Nanobody substitutions at the surface of a TonB family protein

The surface covered by this nanobody is a patch of β-strands and neighboring loops on a TonB family protein from Duganella vulcania. All structures and binding outcomes described here are computed, not measured.

Target sequence: MDTRACATPEYPPNAYRRGENGSVQLALLVGTDGRVIESKVQKSSGSNELDKAARKSLSQCKFKTTTGEAITEATWTSLTYVWTLD

Starting nanobody sequence: QVQLVESGGGLVQAGDSLRLACAASGITFSNYEMGWFRQAPGKEREYIARISSSGGSTYYADSVKGRYTISRDNAKNTAYLQMNSLKPEDTANYYCAASYLEAEGGIFGPYQYWGQGTQVTVSS

Folding the sequences together gives this model.
């Protein structure tokens, strides 16, 4: 497995113990090299800790176009991440 | 001024079929992968189907596999979701989304544009 690939966010231990869950909508600014330059929370999960963990982990994602064409300019995109308990 | 507009939702009985459409404007539609999501009251948003920009590759969540078919007509800038054998648990707001980016490593890719949703209600 490529350790630099987009990783599943690690559940923050305190949020896990408190039973916090929910979905977070993030905006990610993707640069021309496919790396995340900036992130924002567009819609909170209801937990700041879950939101921050998702931002941190998903900001490590690398992106490419679905057609194989180059990304020609930095582009905002939206990603919804769902935090679920077992 | 990109817009994705869903249509075709409504109230139906269990066992019925519905066809949703997602009309796109303001993008070069044939460059975009399209996805369908749903969110039932009190539930998390669920990713249910995806179709590649050419239409040659599709994905379905296990909850709808075999009952739903995603398709697209690039000449009409429209994606479709055919929903058969509907169940009350399929009741949800259904959203389409468009992406020209995908995340390396297989995580559910980002979507740049989202529709406003169309309500599907399935009664017993």
């Amino acid at each position: 497995m490529d350790t630099r690939a987009c990783a599943t966010p690690e559940y923050p231990p305190n949020a896990y113990r408190r039973g916090e869950n929910g979905s977070v909508q993030l905006a990610l600014l993707v640069g021309t090299d496919g790396r995340v330059i900036e992130s924002k929370v567009q819609k909170s999960s209801g937990s700041n800790e879950l939101d921050k963990a998702a931002r941190k982990s998903l900001s490590q994602c690398k992106f490419k176009t679905t057609t194989g064409e180059a990304i020609t300019e930095a582009t905002w995109t939206s990603l919804t991440y769902v935090w679920t308990l077992d | 001024q990109v817009q994705l507009v869903e249509s075709g939702g409504g109230l139906v009985q269990a066992g019925d079929s519905l066809r949703l459409a997602c009309a796109a404007s303001g993008i070069t539609f044939s460059n975009y992968e399209m996805g369908w999501f749903r969110q039932a009251p009190g539930k998390e948003r669920e990713y249910i189907a995806r179709i590649s920009s050419s239409g040659g590759s599709t994905y379905y969540a296990d909850s709808v596999k075999g009952r739903y078919t995603i398709s697209r007509d690039n000449a009409k800038n429209t994606a479709y979701l055919q929903m058969n054998s509907l169940k009350p648990e399929d009741t949800a707001n259904y959203y389409c989304a468009a992406s020209y980016l995908e995340a390396e490593g297989g995580i559910f890719g980002p979507y740049q544009y989202w529709g406003q949703g169309t309500q599907v209600t399935v009664s017993s």

Residues are numbered sequentially along each chain, not by an antibody scheme. At the outset, binder residues 100 to 104, in CDR3, run alongside target residues Lys62 to Thr66, joined by backbone hydrogen bonds. The same loop returns past target Thr77 to Leu79, while CDR1 meets Thr66 and Thr67. Each trial is compared with the parent sequence, the best design up to that point.

Consider Y100R+Q112R. The predicted affinity is lowered, and the variant cannot be placed reliably on the target. In the parent sequence, binder Tyr100 lies against target Thr65 and hydrogen-bonds to Thr75, while Gln112 bonds to Thr77. Long, charged arginines may suit this neutral, threonine-rich surface poorly.

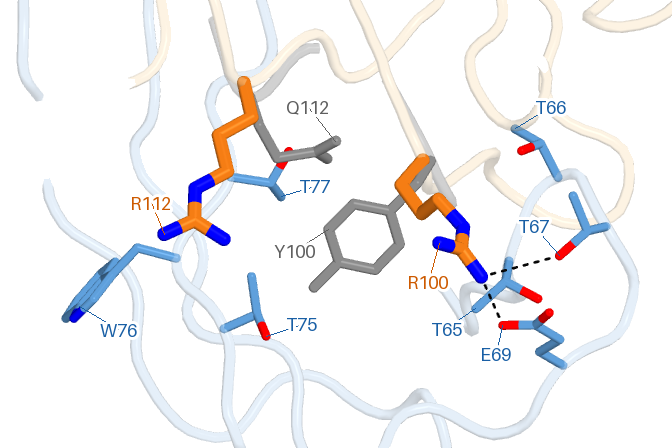
Y100R+Q112R near target Thr65, Thr66, Thr75 and Thr77, with old side chains gray, new ones orange and target residues blue. In every panel, a dashed line is a polar contact in that particular model; some don't hold up in repeat predictions, and the text doesn't count them.

In the prediction, N31H+Y100I seems to disfavor complex formation. No dependable binding mode emerges. Binder Asn31, in CDR1, ordinarily touches target Thr67, and isoleucine at 100 lacks the hydroxyl with which tyrosine can bond to Thr75. Either substitution could be responsible.

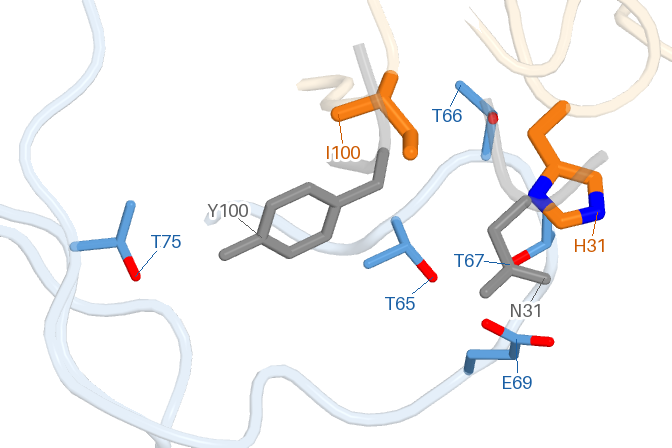
N31H+Y100I near target Thr65, Thr66, Thr67 and Thr75.

With E33R+Y111R, the predicted affinity decreases. The placement is again uncertain. Binder Glu33, in CDR1, only grazes target Thr66, and Tyr111 bonds to Ser78 through its backbone, so these contacts do not explain the decline.

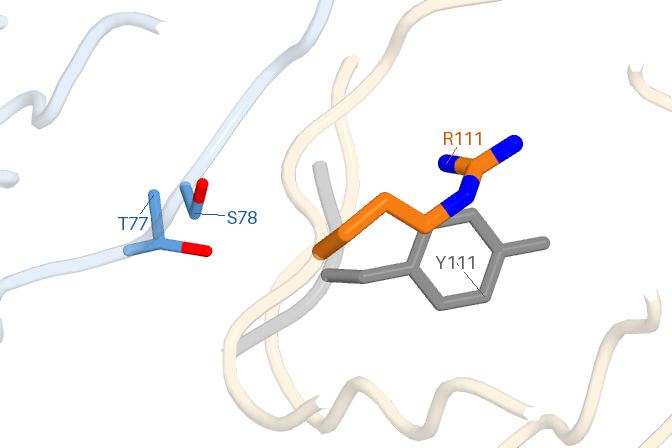
Y111R near target Thr77 and Ser78, with the variant laid onto the earlier pose.

In silico, the I107S+Y111R+Q112I variant's affinity declines. Its position on the target is unresolved. Serine offers less nonpolar surface than binder Ile107, which rests against target Cys6, and isoleucine cannot make the side-chain hydrogen bond from Gln112 to Thr77. Arg111 is also present, so the cause is ambiguous.

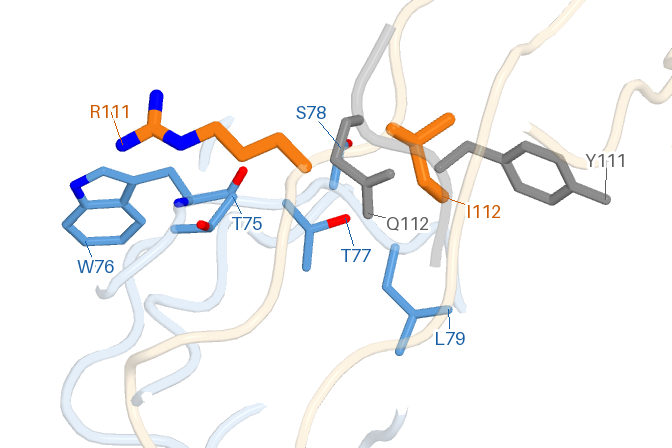
Y111R and Q112I near target Thr75 to Leu79, with the variant laid onto the earlier pose.

For G109E+P110T, predicted binding improves. Binder Thr110 keeps the proline's contacts with target Phe63 and Thr77, extends to Ser78 and Leu79, and hydrogen-bonds to Thr77. Its methyl and hydroxyl groups plausibly match this partly nonpolar, partly polar site. Nearby, binder Phe108 gains contact with target Cys6. Glu109 only skims Ser78 and Leu79, though its contribution cannot be separated. Both substitutions enter the parent sequence.

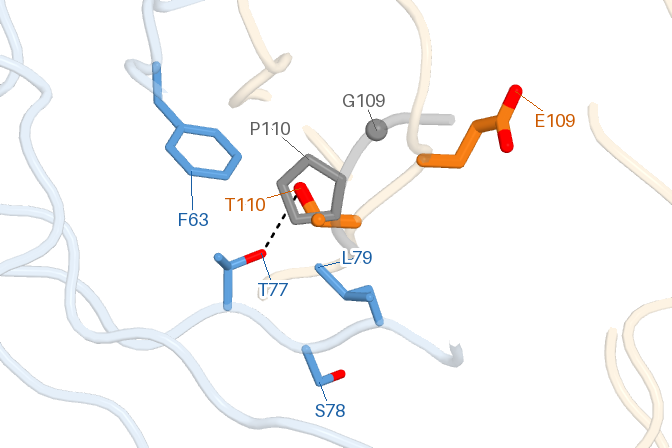
G109E+P110T beside target Phe63, Thr77, Ser78 and Leu79.

Consider next F108I+T110L. The predicted affinity is greatly lowered, and no reliable complex is found. In the parent sequence, binder Phe108 sits among target Cys6, Ala7, Leu58, Cys61 and Tyr81, a largely hydrophobic pocket. Isoleucine probably fills it less well, while leucine at 110 gives up the hydroxyl available to Thr77.

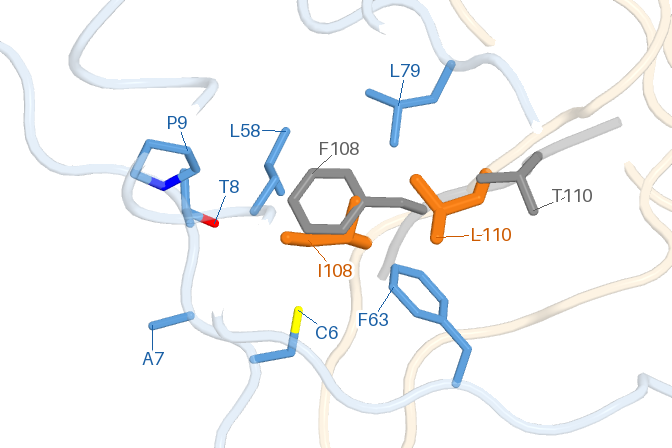
F108I+T110L near target Cys6, Ala7, Leu58, Phe63 and Leu79.

In the prediction, Y100Q+E102F seems to favor complex formation. The binder keeps its backbone bonds from 100 to target Thr66 and from 102 to Lys64, but loses the tyrosine's contacts with Thr65 and Thr75 and the glutamate's salt bridge to Lys64. Binder Gln112 switches its hydrogen bond from Thr77 to Thr75. These contacts do not explain the gain, but they suggest that neither the tyrosine ring nor the salt bridge is essential. The pair is carried forward.

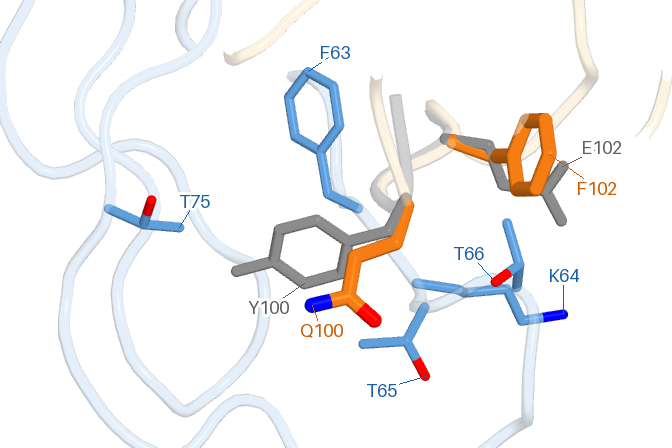
Y100Q+E102F beside target Lys64, Thr65, Thr66 and Thr75.

With F102Y+Q112N, the predicted affinity decreases. Binder Tyr102 touches more of the target, adding Lys64 and Thr65. The shorter Asn112, however, bonds to the backbone of Trp76 instead of to Thr75, and that exchange may outweigh the added contact.

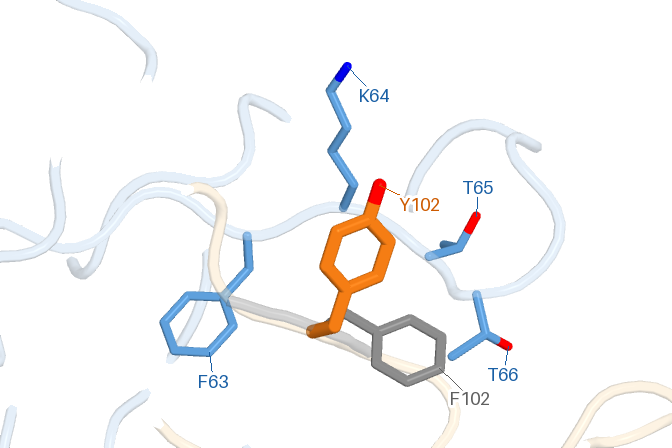
F102Y beside target Phe63 to Thr66.

In silico, the N31Y+A103M+Q112M variant's affinity declines. Binder Tyr31 preserves the asparagine's contacts. Met103 reaches beyond target Phe63 to Cys6 and Cys61, but binder Phe108 loses those same cysteines, as though the side chains compete for space. Met112 gives up the hydrogen bond to Thr75 and scarcely meets the strand.

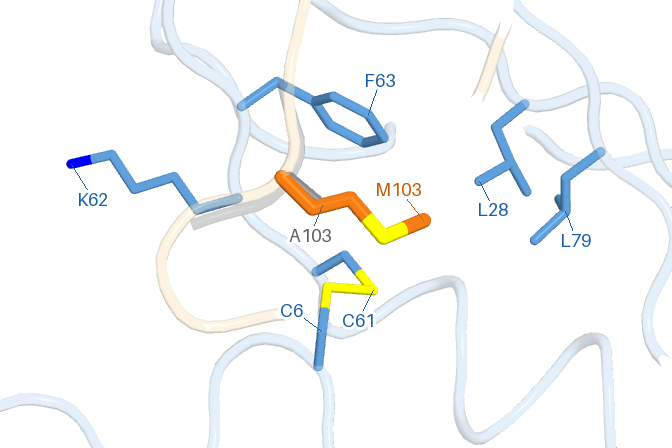
A103M near target Cys6, Cys61 and Phe63.

For E33P+F102E+F108I, predicted binding deteriorates sharply. Binder Pro33 gains contact with target Thr66, and Glu102 lies against Lys64 and Thr66. Ile108 retains Leu58 and Leu79 but loses the phenylalanine's hold on Cys6, Cys61 and Tyr81, and hydrogen bonds from binder Asn31, Tyr111 and Gln112 disappear. An underfilled pocket would fit both Ile108 variants, although proline may also distort CDR1.

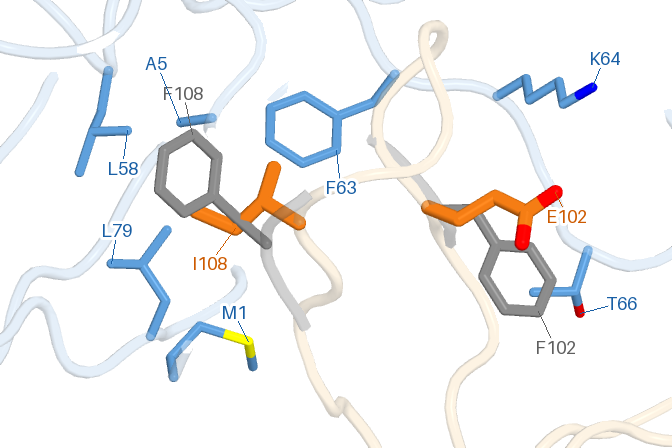
F102E and F108I near target Leu58, Lys64, Thr66 and Leu79.

Consider N31Y+A103M on its own. The predicted affinity is neither appreciably raised nor lowered, and the parent sequence stays. Binder Tyr31 adds contact with target Glu69, and Met103 again takes Cys6 and Cys61 from Phe108. This variant differs from the earlier triple substitution only in keeping Gln112, which points to Q112M, and probably the lost bond to Thr75, as the cause of that decline.

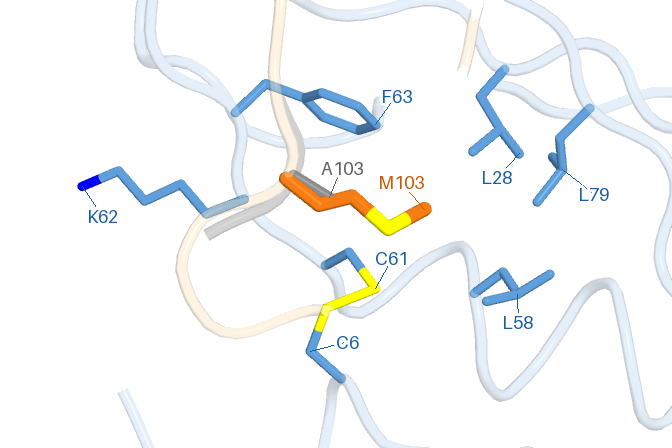
A103M near target Cys6, Leu58, Cys61 and Phe63.

In the prediction, E33L+F102E+A103V seems to favor complex formation. Binder Leu33 settles against target Thr66, where glutamate had no steady contact. Val103 adds Cys61 to the alanine's contact with Phe63 and, unlike methionine, displaces nothing from Phe108. Glu102 returns to lie against Lys64, without its original salt bridge. Modest additions of nonpolar surface may explain the gain, but no substitution is isolated. All three join the parent sequence.

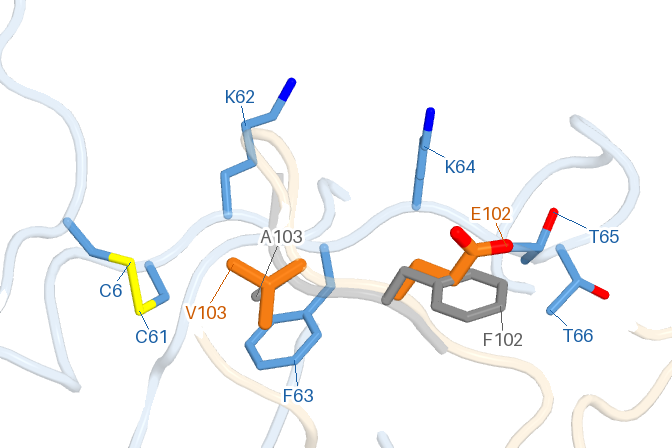
F102E and A103V beside target Cys61, Phe63, Lys64 and Thr66.

With L101V+E102D, the predicted affinity decreases steeply. The loop is modelled in a different place: binder residue 101 leaves target Val30 and Ile71 for Leu79 and Tyr81, and the backbone of 102 pairs with Thr80 instead of Lys64. Both side chains are shorter, and they may no longer hold the original alignment.

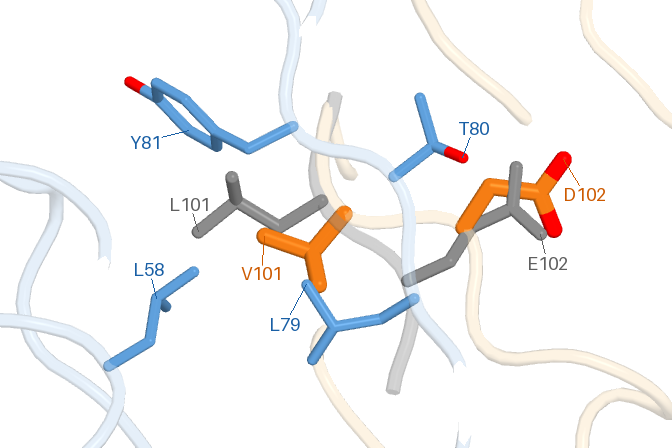
L101V+E102D near target Leu79, Thr80 and Tyr81, with the old binder laid onto the new pose.

In silico, the L101D+E102Y variant's affinity declines greatly. No trustworthy arrangement is found. Aspartate would put a charge where binder Leu101 meets the nonpolar target residues Val30 and Ile71. It is the likelier cause, since tyrosine at 102 has already appeared with the backbone pairing intact.

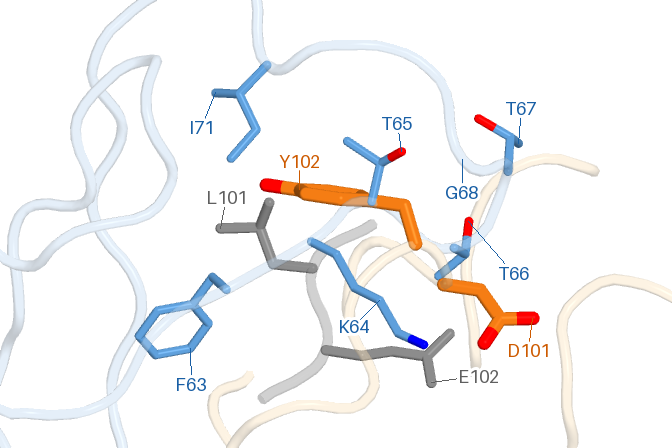
L101D+E102Y near target Lys64, Thr66 and Ile71, with the variant laid onto the earlier pose.

For S99N+Y111G, predicted binding deteriorates markedly. Binder Asn99 gains a hydrogen bond to target Thr77, which serine only brushed. Gly111 still pairs with Ser78 but loses the backbone bond to Thr77, and binder Thr110 lets go of Phe63 and Thr77. Flexible glycine may loosen this segment, or Asn99 may compete for Thr77.

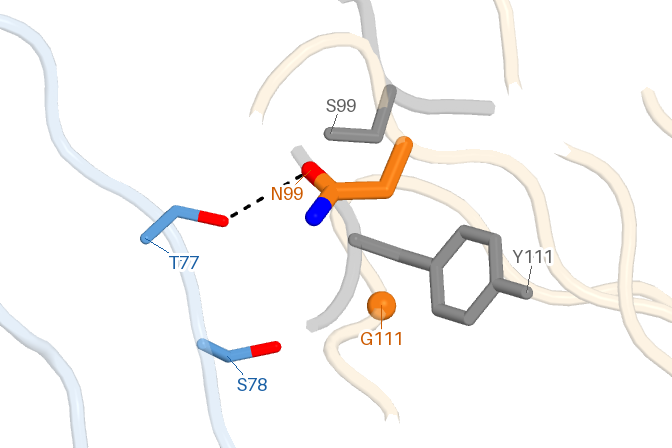
S99N+Y111G beside target Thr77 and Ser78.

Consider L101R+F108W. The predicted affinity is much lowered, and the binder has no dependable placement. Both of its hydrophobic anchors change at once. Arginine brings charge toward target Val30 and Ile71, and tryptophan may be too large for the pocket around Leu58 and Cys61.

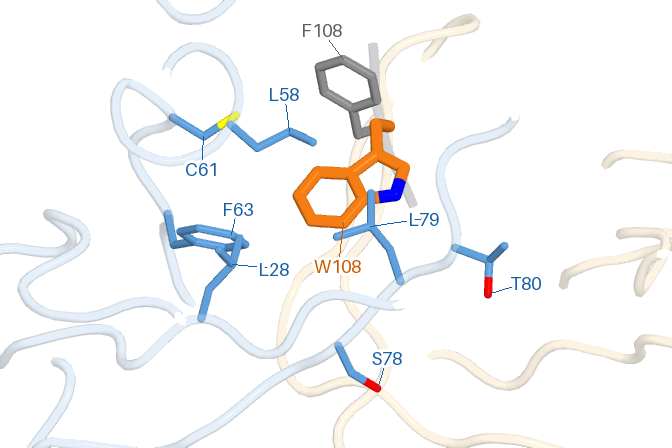
F108W near target Leu58, Cys61, Phe63 and Leu79, with the variant laid onto the earlier pose.

In the prediction, N31S+T110Q seems to disfavor complex formation. Binder Ser31 keeps the backbone bond to target Thr66 but no longer touches Thr67. Gln110 still bonds to Thr77 but loses Ser78, and the framework's Glu44 loses its bond to target Ser23. A hydrogen-bonding group at 110 may not suffice without threonine's compact shape.

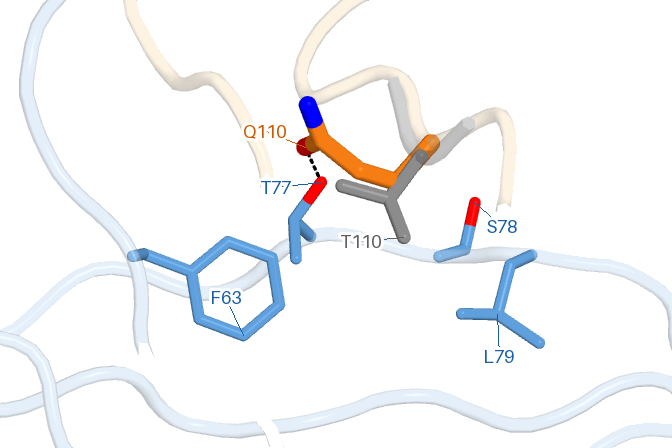
T110Q beside target Phe63, Thr77, Ser78 and Leu79.

With T110Y+Y111L, the predicted affinity falls a long way. Binder Tyr110 retains target Phe63 and Leu79 but loses Thr77 and Ser78, and the backbone of Leu111 pairs with Thr80 instead of Ser78. The bulky ring at 110 may push the strand out of register. Binder Leu101 also loses Ile71, and Phe108 loses Leu79.

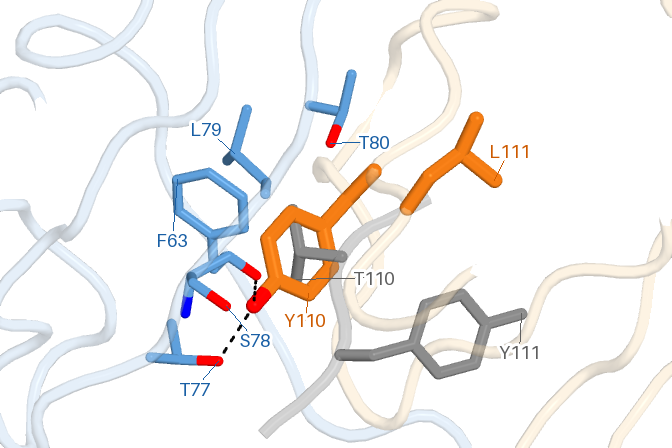
T110Y+Y111L beside target Phe63 and Thr77 to Thr80.

In silico, the S53N+Y111A+Q112S variant's affinity declines greatly. Binder Asn53, in CDR2, turns a glancing contact with target Thr66 into a hydrogen bond. Ser112, however, loses the glutamine's contacts with Thr75 and Thr77. Ala111 keeps the backbone pairing with Ser78, yet Thr110 loses Thr77 and Leu79. Tyr111 may support the loop's shape, although it is never replaced alone.

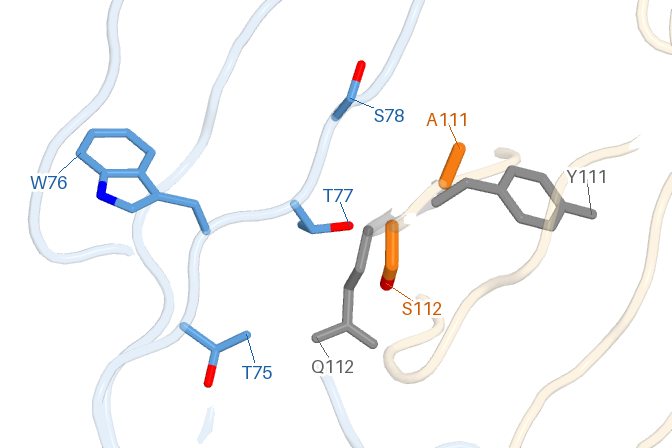
Y111A and Q112S beside target Thr75 to Ser78.

The best design is therefore the parent sequence carrying E33L+Y100Q+A103V+G109E+P110T, with position 102 back at its original glutamate. It is predicted to bind far better than the starting nanobody, and its interface is modelled with confidence.

Final nanobody sequence: QVQLVESGGGLVQAGDSLRLACAASGITFSNYLMGWFRQAPGKEREYIARISSSGGSTYYADSVKGRYTISRDNAKNTAYLQMNSLKPEDTANYYCAASQLEVEGGIFETYQYWGQGTQVTVSS

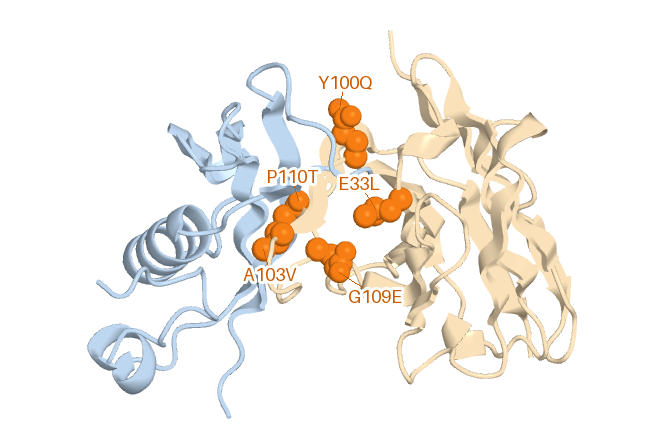
The whole final complex, with the target pale blue, the binder pale orange and side chains that differ from the start shown as orange spheres.

The predictions favor a CDR3 that pairs with the target's backbone on two sides: binder residues 100, 102 and 104 with target Thr66, Lys64 and Lys62, and binder Tyr111 with Ser78. They favor leucine at 101 against target Val30 and Ile71, phenylalanine at 108 in the pocket around Cys6, Leu58 and Cys61, and a small nonpolar residue such as valine at 103. Along target Thr75 to Leu79, they favor compact, hydroxyl-bearing threonine at binder position 110 and glutamine at 112, long enough to bond to Thr75. Leucine at 33, glutamine at 100 and glutamate at 109 accompany gains, while 102 accommodates glutamate or phenylalanine.

Since substitutions come in groups, most of these preferences are inferences. On that footing, the predictions disfavor charge or a shorter side chain at 101, a smaller or larger residue at 108, bulk at 110, and replacement of Tyr111 or Gln112. New contacts elsewhere are not predicted to compensate when these anchors or the strand register are disturbed.